# Reading a nanobody interface on a CdiI immunity protein

The surface this nanobody covers is mostly helical, with greasy side chains lying beside small polar and acidic ones. It belongs to a bacterial CdiI immunity protein domain-containing protein, of which the sequence here may be a single domain.

Target sequence: MHADSLARELAGLISDYLVGELDFGSFEQAFVGLTWNAHQLGDASLDEVVKDIEHALVQSRAHVFNETEFRRWLTDALHKLAVRT

Starting nanobody (VHH): EVQLVESGGGLVQTGDSLRLSCAASGSGVYILNEAWFRQAPGKQRELVARVTSTGILRYADFAKVRFTISRDTAKQTVYLQMSSLRPEDTAVYYCAVETLEGEYWGQGTQVTVSS

The two are predicted to dock like this:
Amino acid sequence: MHADSLARELAGLISDYLVGELDFGSFEQAFVGLTWNAHQLGDASLDEVVKDIEHALVQSRAHVFNETEFRRWLTDALHKLAVRT
Amino acid sequence: EVQLVESGGGLVQTGDSLRLSCAASGSGVYILNEAWFRQAPGKQRELVARVTSTGILRYADFAKVRFTISRDTAKQTVYLQMSSLRPEDTAVYYCAVETLEGEYWGQGTQVTVSS
């Protein structure tokens, strides 16, 4: 899979969450399945986005992030994905 | 910054069809949702239909059978095909987009369905 294809799929996944088509658990499950070895593509900007989302997931599970903060991190991630091409 | 221009409204008879168009212009903005809303006199604005960036469609119950939302990505245009129109469909129809930068709305187009 090319890094651009992964970025597009990830952007769609985030978008579906933000518009209410996915809940947190479904988003997390799909995210892990999509990205579990993404670093092997060697794309630094994509790696940064993936790490940011991983952080947001961890902080949300730990109840450090509320829904508003989690959505902010996803919005920022989507913005980064939108500008890379 | 997105600008939306609706067209296709007008006066029609019960049973007629209409196709509404919403042309979007603007650059550099990721669109999350594209939608049609309507507002009849004295009522709250209500969703008619929407399509997500990944192509997921949602319709209000009143629209499920008679209305179809579609998108032409190349033209940056969203359509609402309305069939079997009834007097209760009389309303101002609004195009809306939800983006990473906020929501944008058109000015609305009047649809009037006579008996």
């Amino acid at each position: 899979m090319h890094a651009d294809s992964l970025a597009r799929e990830l952007a769609g996944l985030i978008s579906d969450y933000l518009v209410g088509e996915l809940d947190f658990g479904s988003f997390e499950q799909a995210f892990v399945g999509l990205t579990w070895n993404a670093h092997q593509l060697g794309d630094a900007s994509l790696d940064e986005v993936v790490k940011d989302i991983e952080h947001a997931l961890v902080q949300s599970r730990a109840h450090v992030f509320n829904e508003t903060e989690f959505r902010r991190w996803l919005t920022d991630a989507l913005h980064k994905l939108a500008v890379r091409t | 910054e997105v600008q939306l221009v609706e067209s296709g409204g007008g006066l029609v008879q019960t049973g007629d069809s209409l196709r509404l168009s919403c042309a979007a212009s603007g650059s550099g903005v990721y669109i999350l949702n594209e939608a049609w809303f309507r507002q009849a006199p004295g009522k709250q604005r209500e969703l008619v239909a929407r399509v997500t960036s990944t192509g997921i469609l949602r319709y209000a119950d009143f629209a499920k059978v008679r209305f179809t939302i579609s998108r032409d990505t190349a033209k940056q245009t969203v359509y609402l095909q309305m069939s079997s129109l009834r007097p209760e469909d009389t309303a101002v129809y609004y195009c809306a987009v939800e983006t990473l930068e906020g929501e944008y709305w058109g000015q609305g187009t009047q649809v009037t369905v006579s008996s």

Residues are numbered sequentially along each chain, without an antibody numbering scheme. On the target, one helical stretch supplies Ala11, Gly12, Ser15, Asp16, Leu18 and Val19, a loop adds Glu21, and another helical stretch supplies Thr75, Leu78, His79 and Ala82.

All structures are models, and every effect on binding is predicted from them, not measured. Each mutant is built from and compared with the working design, meaning the best one so far. Changes are always in the binder.

## 1. Y30D and N33H

What happens when CDR1 takes Y30D and N33H together?

Computed binding goes down sharply, and both changes are dropped. In the starting design, Tyr30 lies against the target's Leu78 and Ala82, while Asn33 touches its Val19. The mutant has no reliable pose. Trading an aromatic ring for a short acid beside nonpolar residues is plausibly costly, but the histidine could also be responsible.

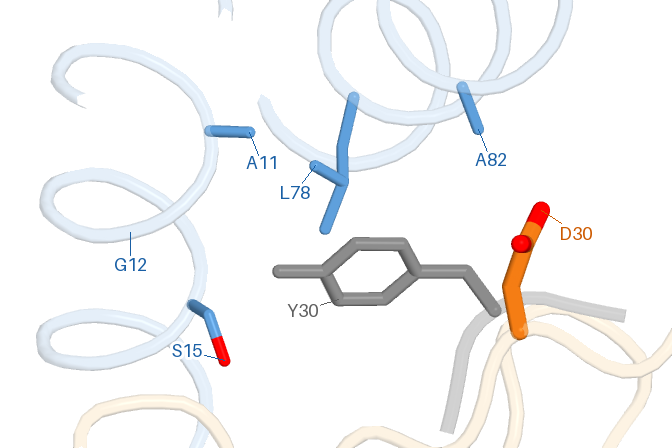
Y30D laid onto the earlier pose near target Ser15, Leu78 and Ala82, with the old side chain gray, the new one orange and target residues blue. Here and below, any dashes link polar atoms that lie close in one sampled model; the discussion ignores those that don't recur across predictions.

## 2. L32I and I56N

How does L32I in CDR1 fare alongside I56N in CDR2?

The pair underperforms badly in silico and is discarded. Leu32 normally rests on the target's Ser15, and Ile56 on its Glu21, but the mutant cannot be placed with confidence. Isoleucine branches closer to the backbone than leucine, and asparagine removes nonpolar surface. Either might disturb the fit.

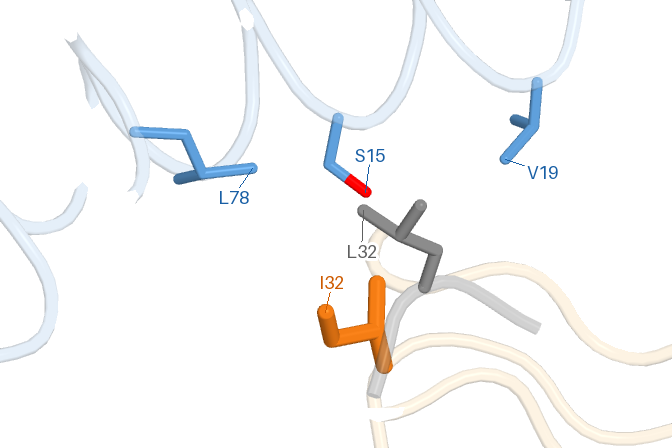
L32I laid onto the earlier pose, with target Ser15, Val19 and Leu78.

## 3. R58S

What does R58S do in CDR2?

Computed binding goes down, so the arginine stays. Arg58 forms a salt bridge with the target's Glu21, and with serine the binding pose becomes uncertain. Serine is short and neutral, which suggests that this position needs reach, positive charge or both.

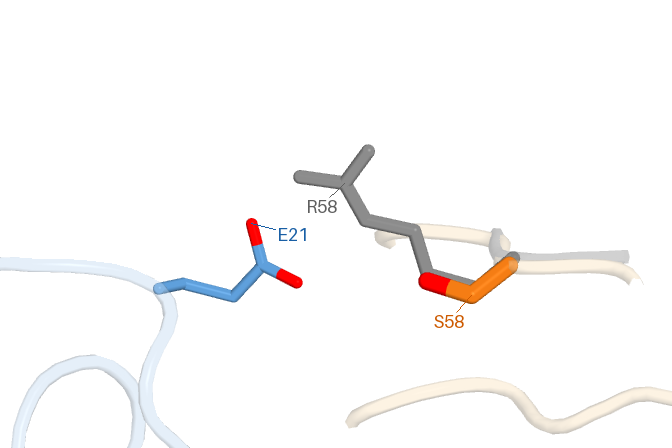
R58S with target Glu21.

## 4. N33L

How does the design respond to N33L in CDR1?

This mutant outperforms the start in silico and becomes the working design. Leu33 sits against the target's Val19, as asparagine did, and the neighboring binder residue Leu32 now touches Val19 too. A valine side chain offers no hydrogen bond to an amide, so a hydrocarbon of similar size is probably the better partner.

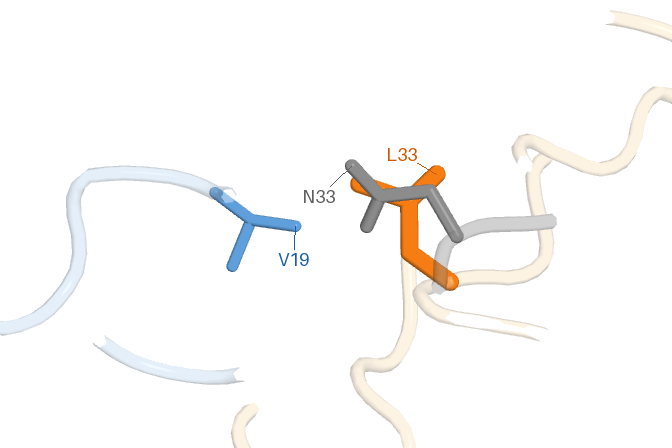
N33L with target Val19.

## 5. S53Q

What follows from S53Q in CDR2?

Computed binding holds about level, and the change is not adopted. Ser53 hydrogen-bonds to the target's Ser15, which the longer glutamine only grazes. The binder's Tyr30 also loses a contact it has with Ser15 in the working design. The hydrogen bond seems to contribute little overall, perhaps because water can satisfy the same groups.

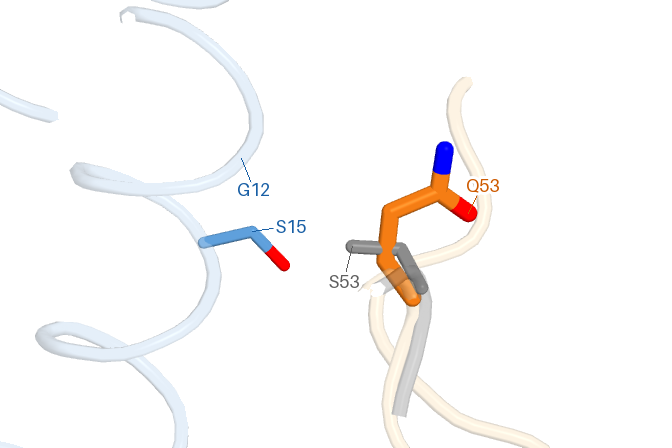
S53Q with target Gly12 and Ser15.

## 6. L32M

What is the effect of L32M in CDR1?

Computed binding goes up, and Met32 joins Leu33 in the working design. Leucine touches the target's Ser15 and Val19. Methionine keeps those contacts and extends to Leu18 and Leu78. Its flexible, unbranched chain appears to let it link nonpolar residues from both helical stretches.

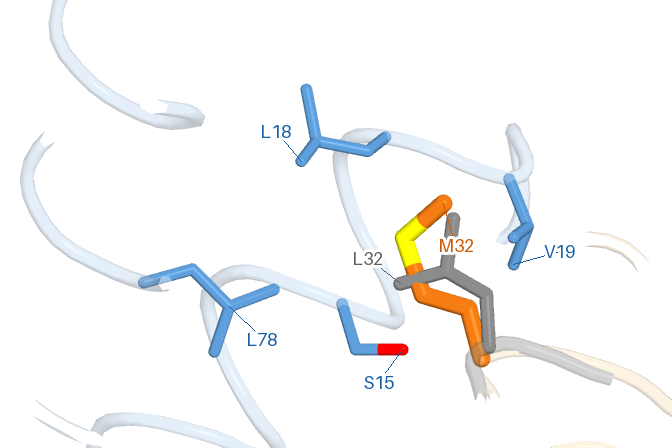
L32M with target Ser15, Leu18, Val19 and Leu78.

## 7. M32R

How does M32R compare at the same position?

It underperforms by a wide margin in silico, and methionine is retained. Met32 nestles among the target's Ser15, Leu18, Val19 and Leu78, whereas the arginine mutant yields no trustworthy pose. Arginine is also long and flexible, but its charged tip would have no acidic partner among these residues. Length alone is apparently not enough.

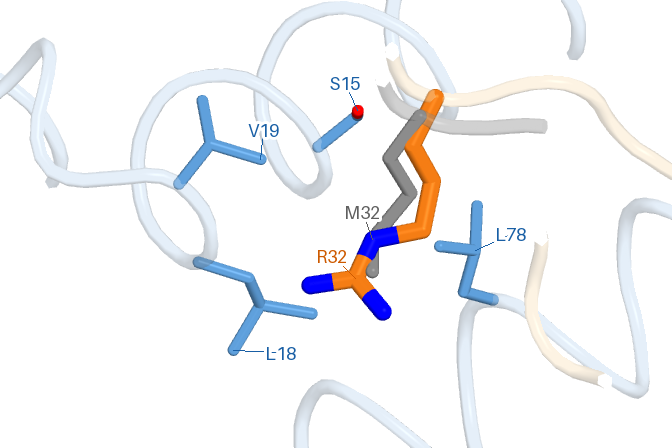
M32R with target Ser15, Leu18, Val19 and Leu78.

## 8. E34M and E103W

What comes of combining E34M in CDR1 with E103W in CDR3?

The mutant outperforms the working design in silico, and both changes are carried forward. Neither position touches the target consistently, before or after, so contacts do not explain the gain. Replacing the glutamates might support the loops or ease repulsion from the acidic target. Neither change can be credited individually.

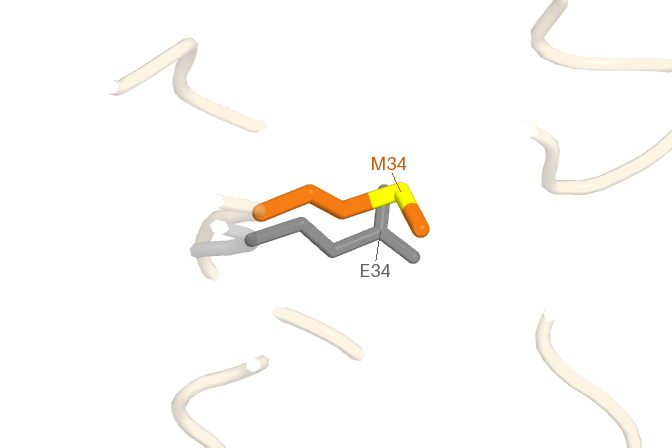
E34M, with no target residue close enough to be drawn.

## 9. R50H

Where does R50H in CDR2 leave the design?

Computed binding goes down, and the change is set aside. Arg50 makes a salt bridge with the target's Glu21, which histidine replaces with a hydrogen bond. Histidine is shorter and mostly uncharged at neutral pH, so the likely cost is lost attraction to the carboxylate.

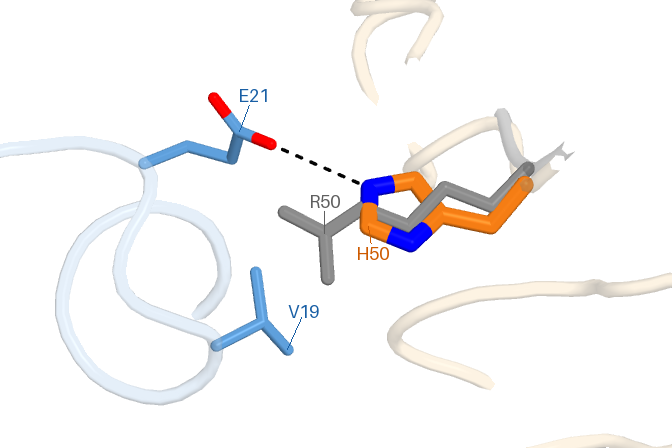
R50H with target Val19 and Glu21.

## 10. M32L and M34E

What happens when M32L and M34E restore the starting residues at these CDR1 positions?

This mutant underperforms in silico, leaving the working design as it is. Leu32 touches the target's Ser15, Leu18 and Val19 but misses Leu78, while position 34 still has no lasting contact. Elsewhere in the binder, Tyr30 loses its contacts with target Ala11 and Ser15, and Ser53 loses its hydrogen bond to Ser15. The fit seems to loosen, though this mutant cannot show which change is responsible.

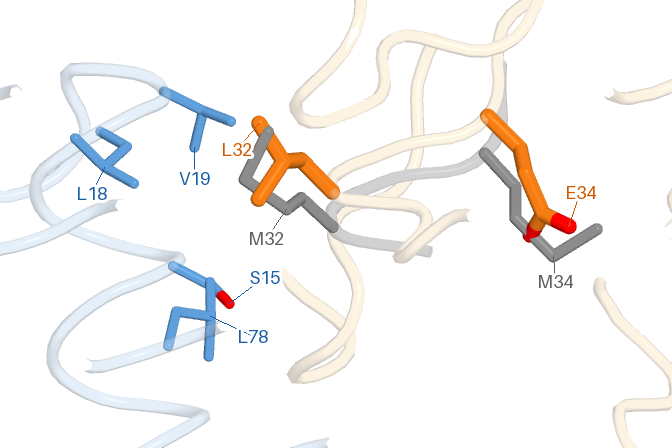
M32L and M34E, with target Ser15, Leu18, Val19 and Leu78.

## 11. M32L

What does M32L do by itself?

Computed binding goes down, so Met32 remains. Leucine still touches the target's Ser15 and Val19 and adds a backbone hydrogen bond to Ser15, but it gives up Leu18 and Leu78. Leu32 misses Leu78 both here and in the previous mutant, which suggests that methionine's advantage lies in its reach. Since this change is costly alone, the previous result does not establish a role for Met34.

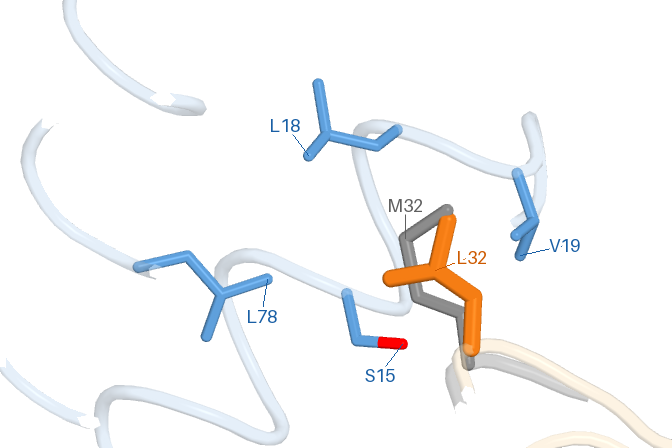
M32L with target Ser15, Leu18, Val19 and Leu78.

## 12. R50K

How does R50K fare in CDR2?

Computed binding is essentially unchanged, and the working design keeps arginine. The salt bridge from Arg50 to the target's Glu21 gives way to only a faint contact from lysine. Set beside the histidine result, this suggests that positive charge near Glu21 matters more at position 50 than a close pairing.

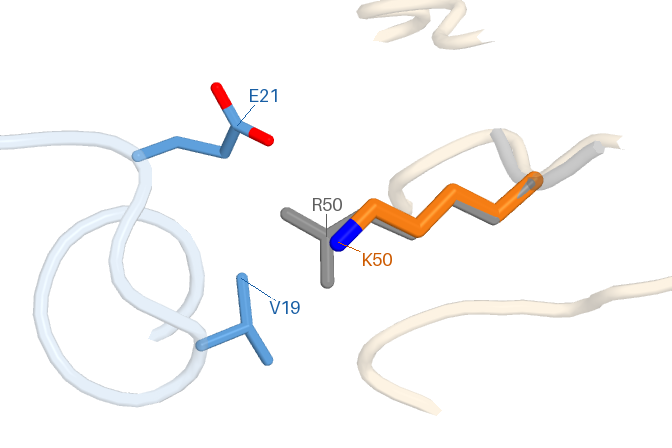
R50K with target Val19 and Glu21.

## 13. S53T

What is the result of S53T in CDR2?

The mutant roughly ties with the working design in silico and is not taken up. Threonine retains a hydroxyl, yet it merely brushes the target's Ser15, to which serine hydrogen-bonds. As with glutamine, losing this bond has little apparent cost.

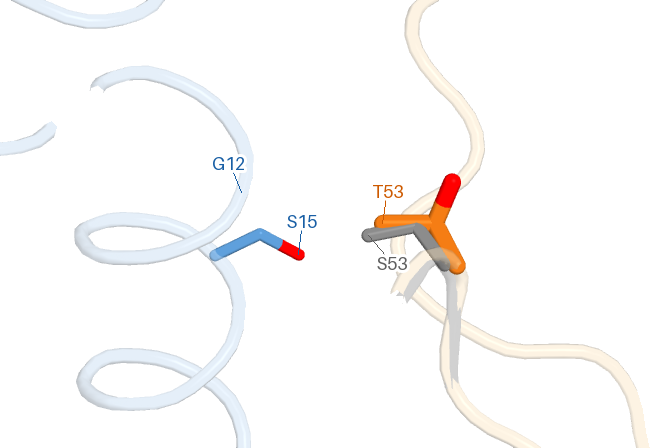
S53T with target Gly12 and Ser15.

## 14. R50H and R58T

How do R50H and R58T behave together in CDR2?

Computed binding goes down steeply, and both arginines are kept. Each normally forms a salt bridge with the target's Glu21, and without them no dependable pose emerges. The drop exceeds that of R50H alone, consistent with Arg58 supplying attraction that remains when only Arg50 is replaced.

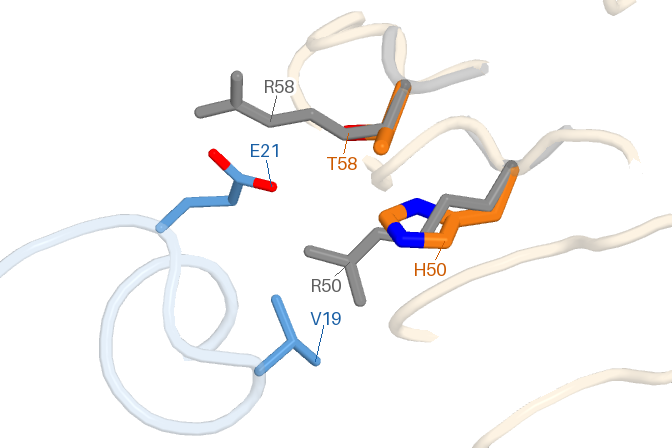
R50H and R58T laid onto the earlier pose, with target Val19 and Glu21.

## 15. L33Y and T54H

What follows when L33Y in CDR1 is paired with T54H in CDR2?

In silico the mutant underperforms heavily, and neither change is kept. Leu33 normally meets the target's Val19, while Thr54 lies against its Gly12 and Asp16 and hydrogen-bonds to Asp16. The mutant's placement is uncertain. Both new side chains carry rings that could crowd a close fit, but their effects cannot be separated.

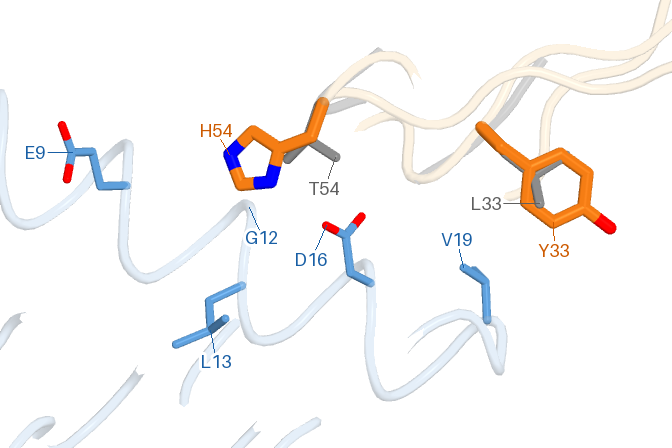
T54H and L33Y, with target residues including Gly12, Asp16 and Val19.

## 16. R50Y and T52N

What do R50Y and T52N do in CDR2?

Computed binding goes down greatly, and the working design stands. Arg50 pairs with the target's Glu21, while Thr52 by now only skims its Asp16, Val19 and Glu21. The mutant has no convincing pose. Tyrosine removes the positive charge, which fits the other results at position 50, although its bulk or the new asparagine may also contribute.

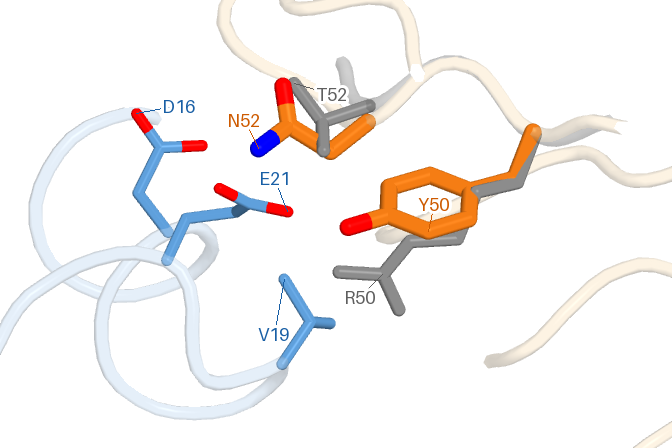
R50Y and T52N laid onto the earlier pose, with target Asp16, Val19 and Glu21.

## What this target wants from a binder

The best design overall carries L32M, N33L, E34M and E103W. It far outperforms the start in silico, and its interface is predicted with confidence.

Final sequence: EVQLVESGGGLVQTGDSLRLSCAASGSGVYIMLMAWFRQAPGKQRELVARVTSTGILRYADFAKVRFTISRDTAKQTVYLQMSSLRPEDTAVYYCAVETLEGWYWGQGTQVTVSS

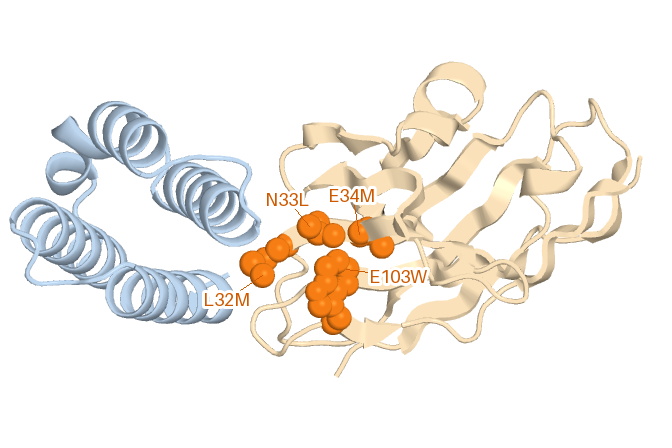
The final complex, with the target pale blue, the binder pale orange and the side chains that differ from the start as orange spheres.

The predictions favor nonpolar side chains over the target's greasy patch. Binder position 32 does best with methionine, which reaches Leu18 and Leu78 as well as Ser15 and Val19. Position 33 prefers leucine to asparagine against Val19. They also favor positive charge facing the target's Glu21, with arginine at binder position 58 and arginine or lysine at 50.

The rest of the modelled interface comes from binder residues never changed on their own. Tyr30 covers the target's Ala11, Ser15, Leu78 and Ala82, and Leu100 covers Thr75, Leu78 and His79. Thr54 sits by Gly12 and hydrogen-bonds to Asp16, while Ile56 rests on Glu21. Binder position 53 tolerates serine, threonine or glutamine, and Met34 with Trp103 is favored as a pair despite having no steady target contact.

The predictions argue against arginine or the shorter leucine at position 32, and against neutral replacements at 50 or 58. Less certainly, since the evidence comes from paired changes, they discourage an acid at 30, asparagine at 56 and rings at 33 or 54.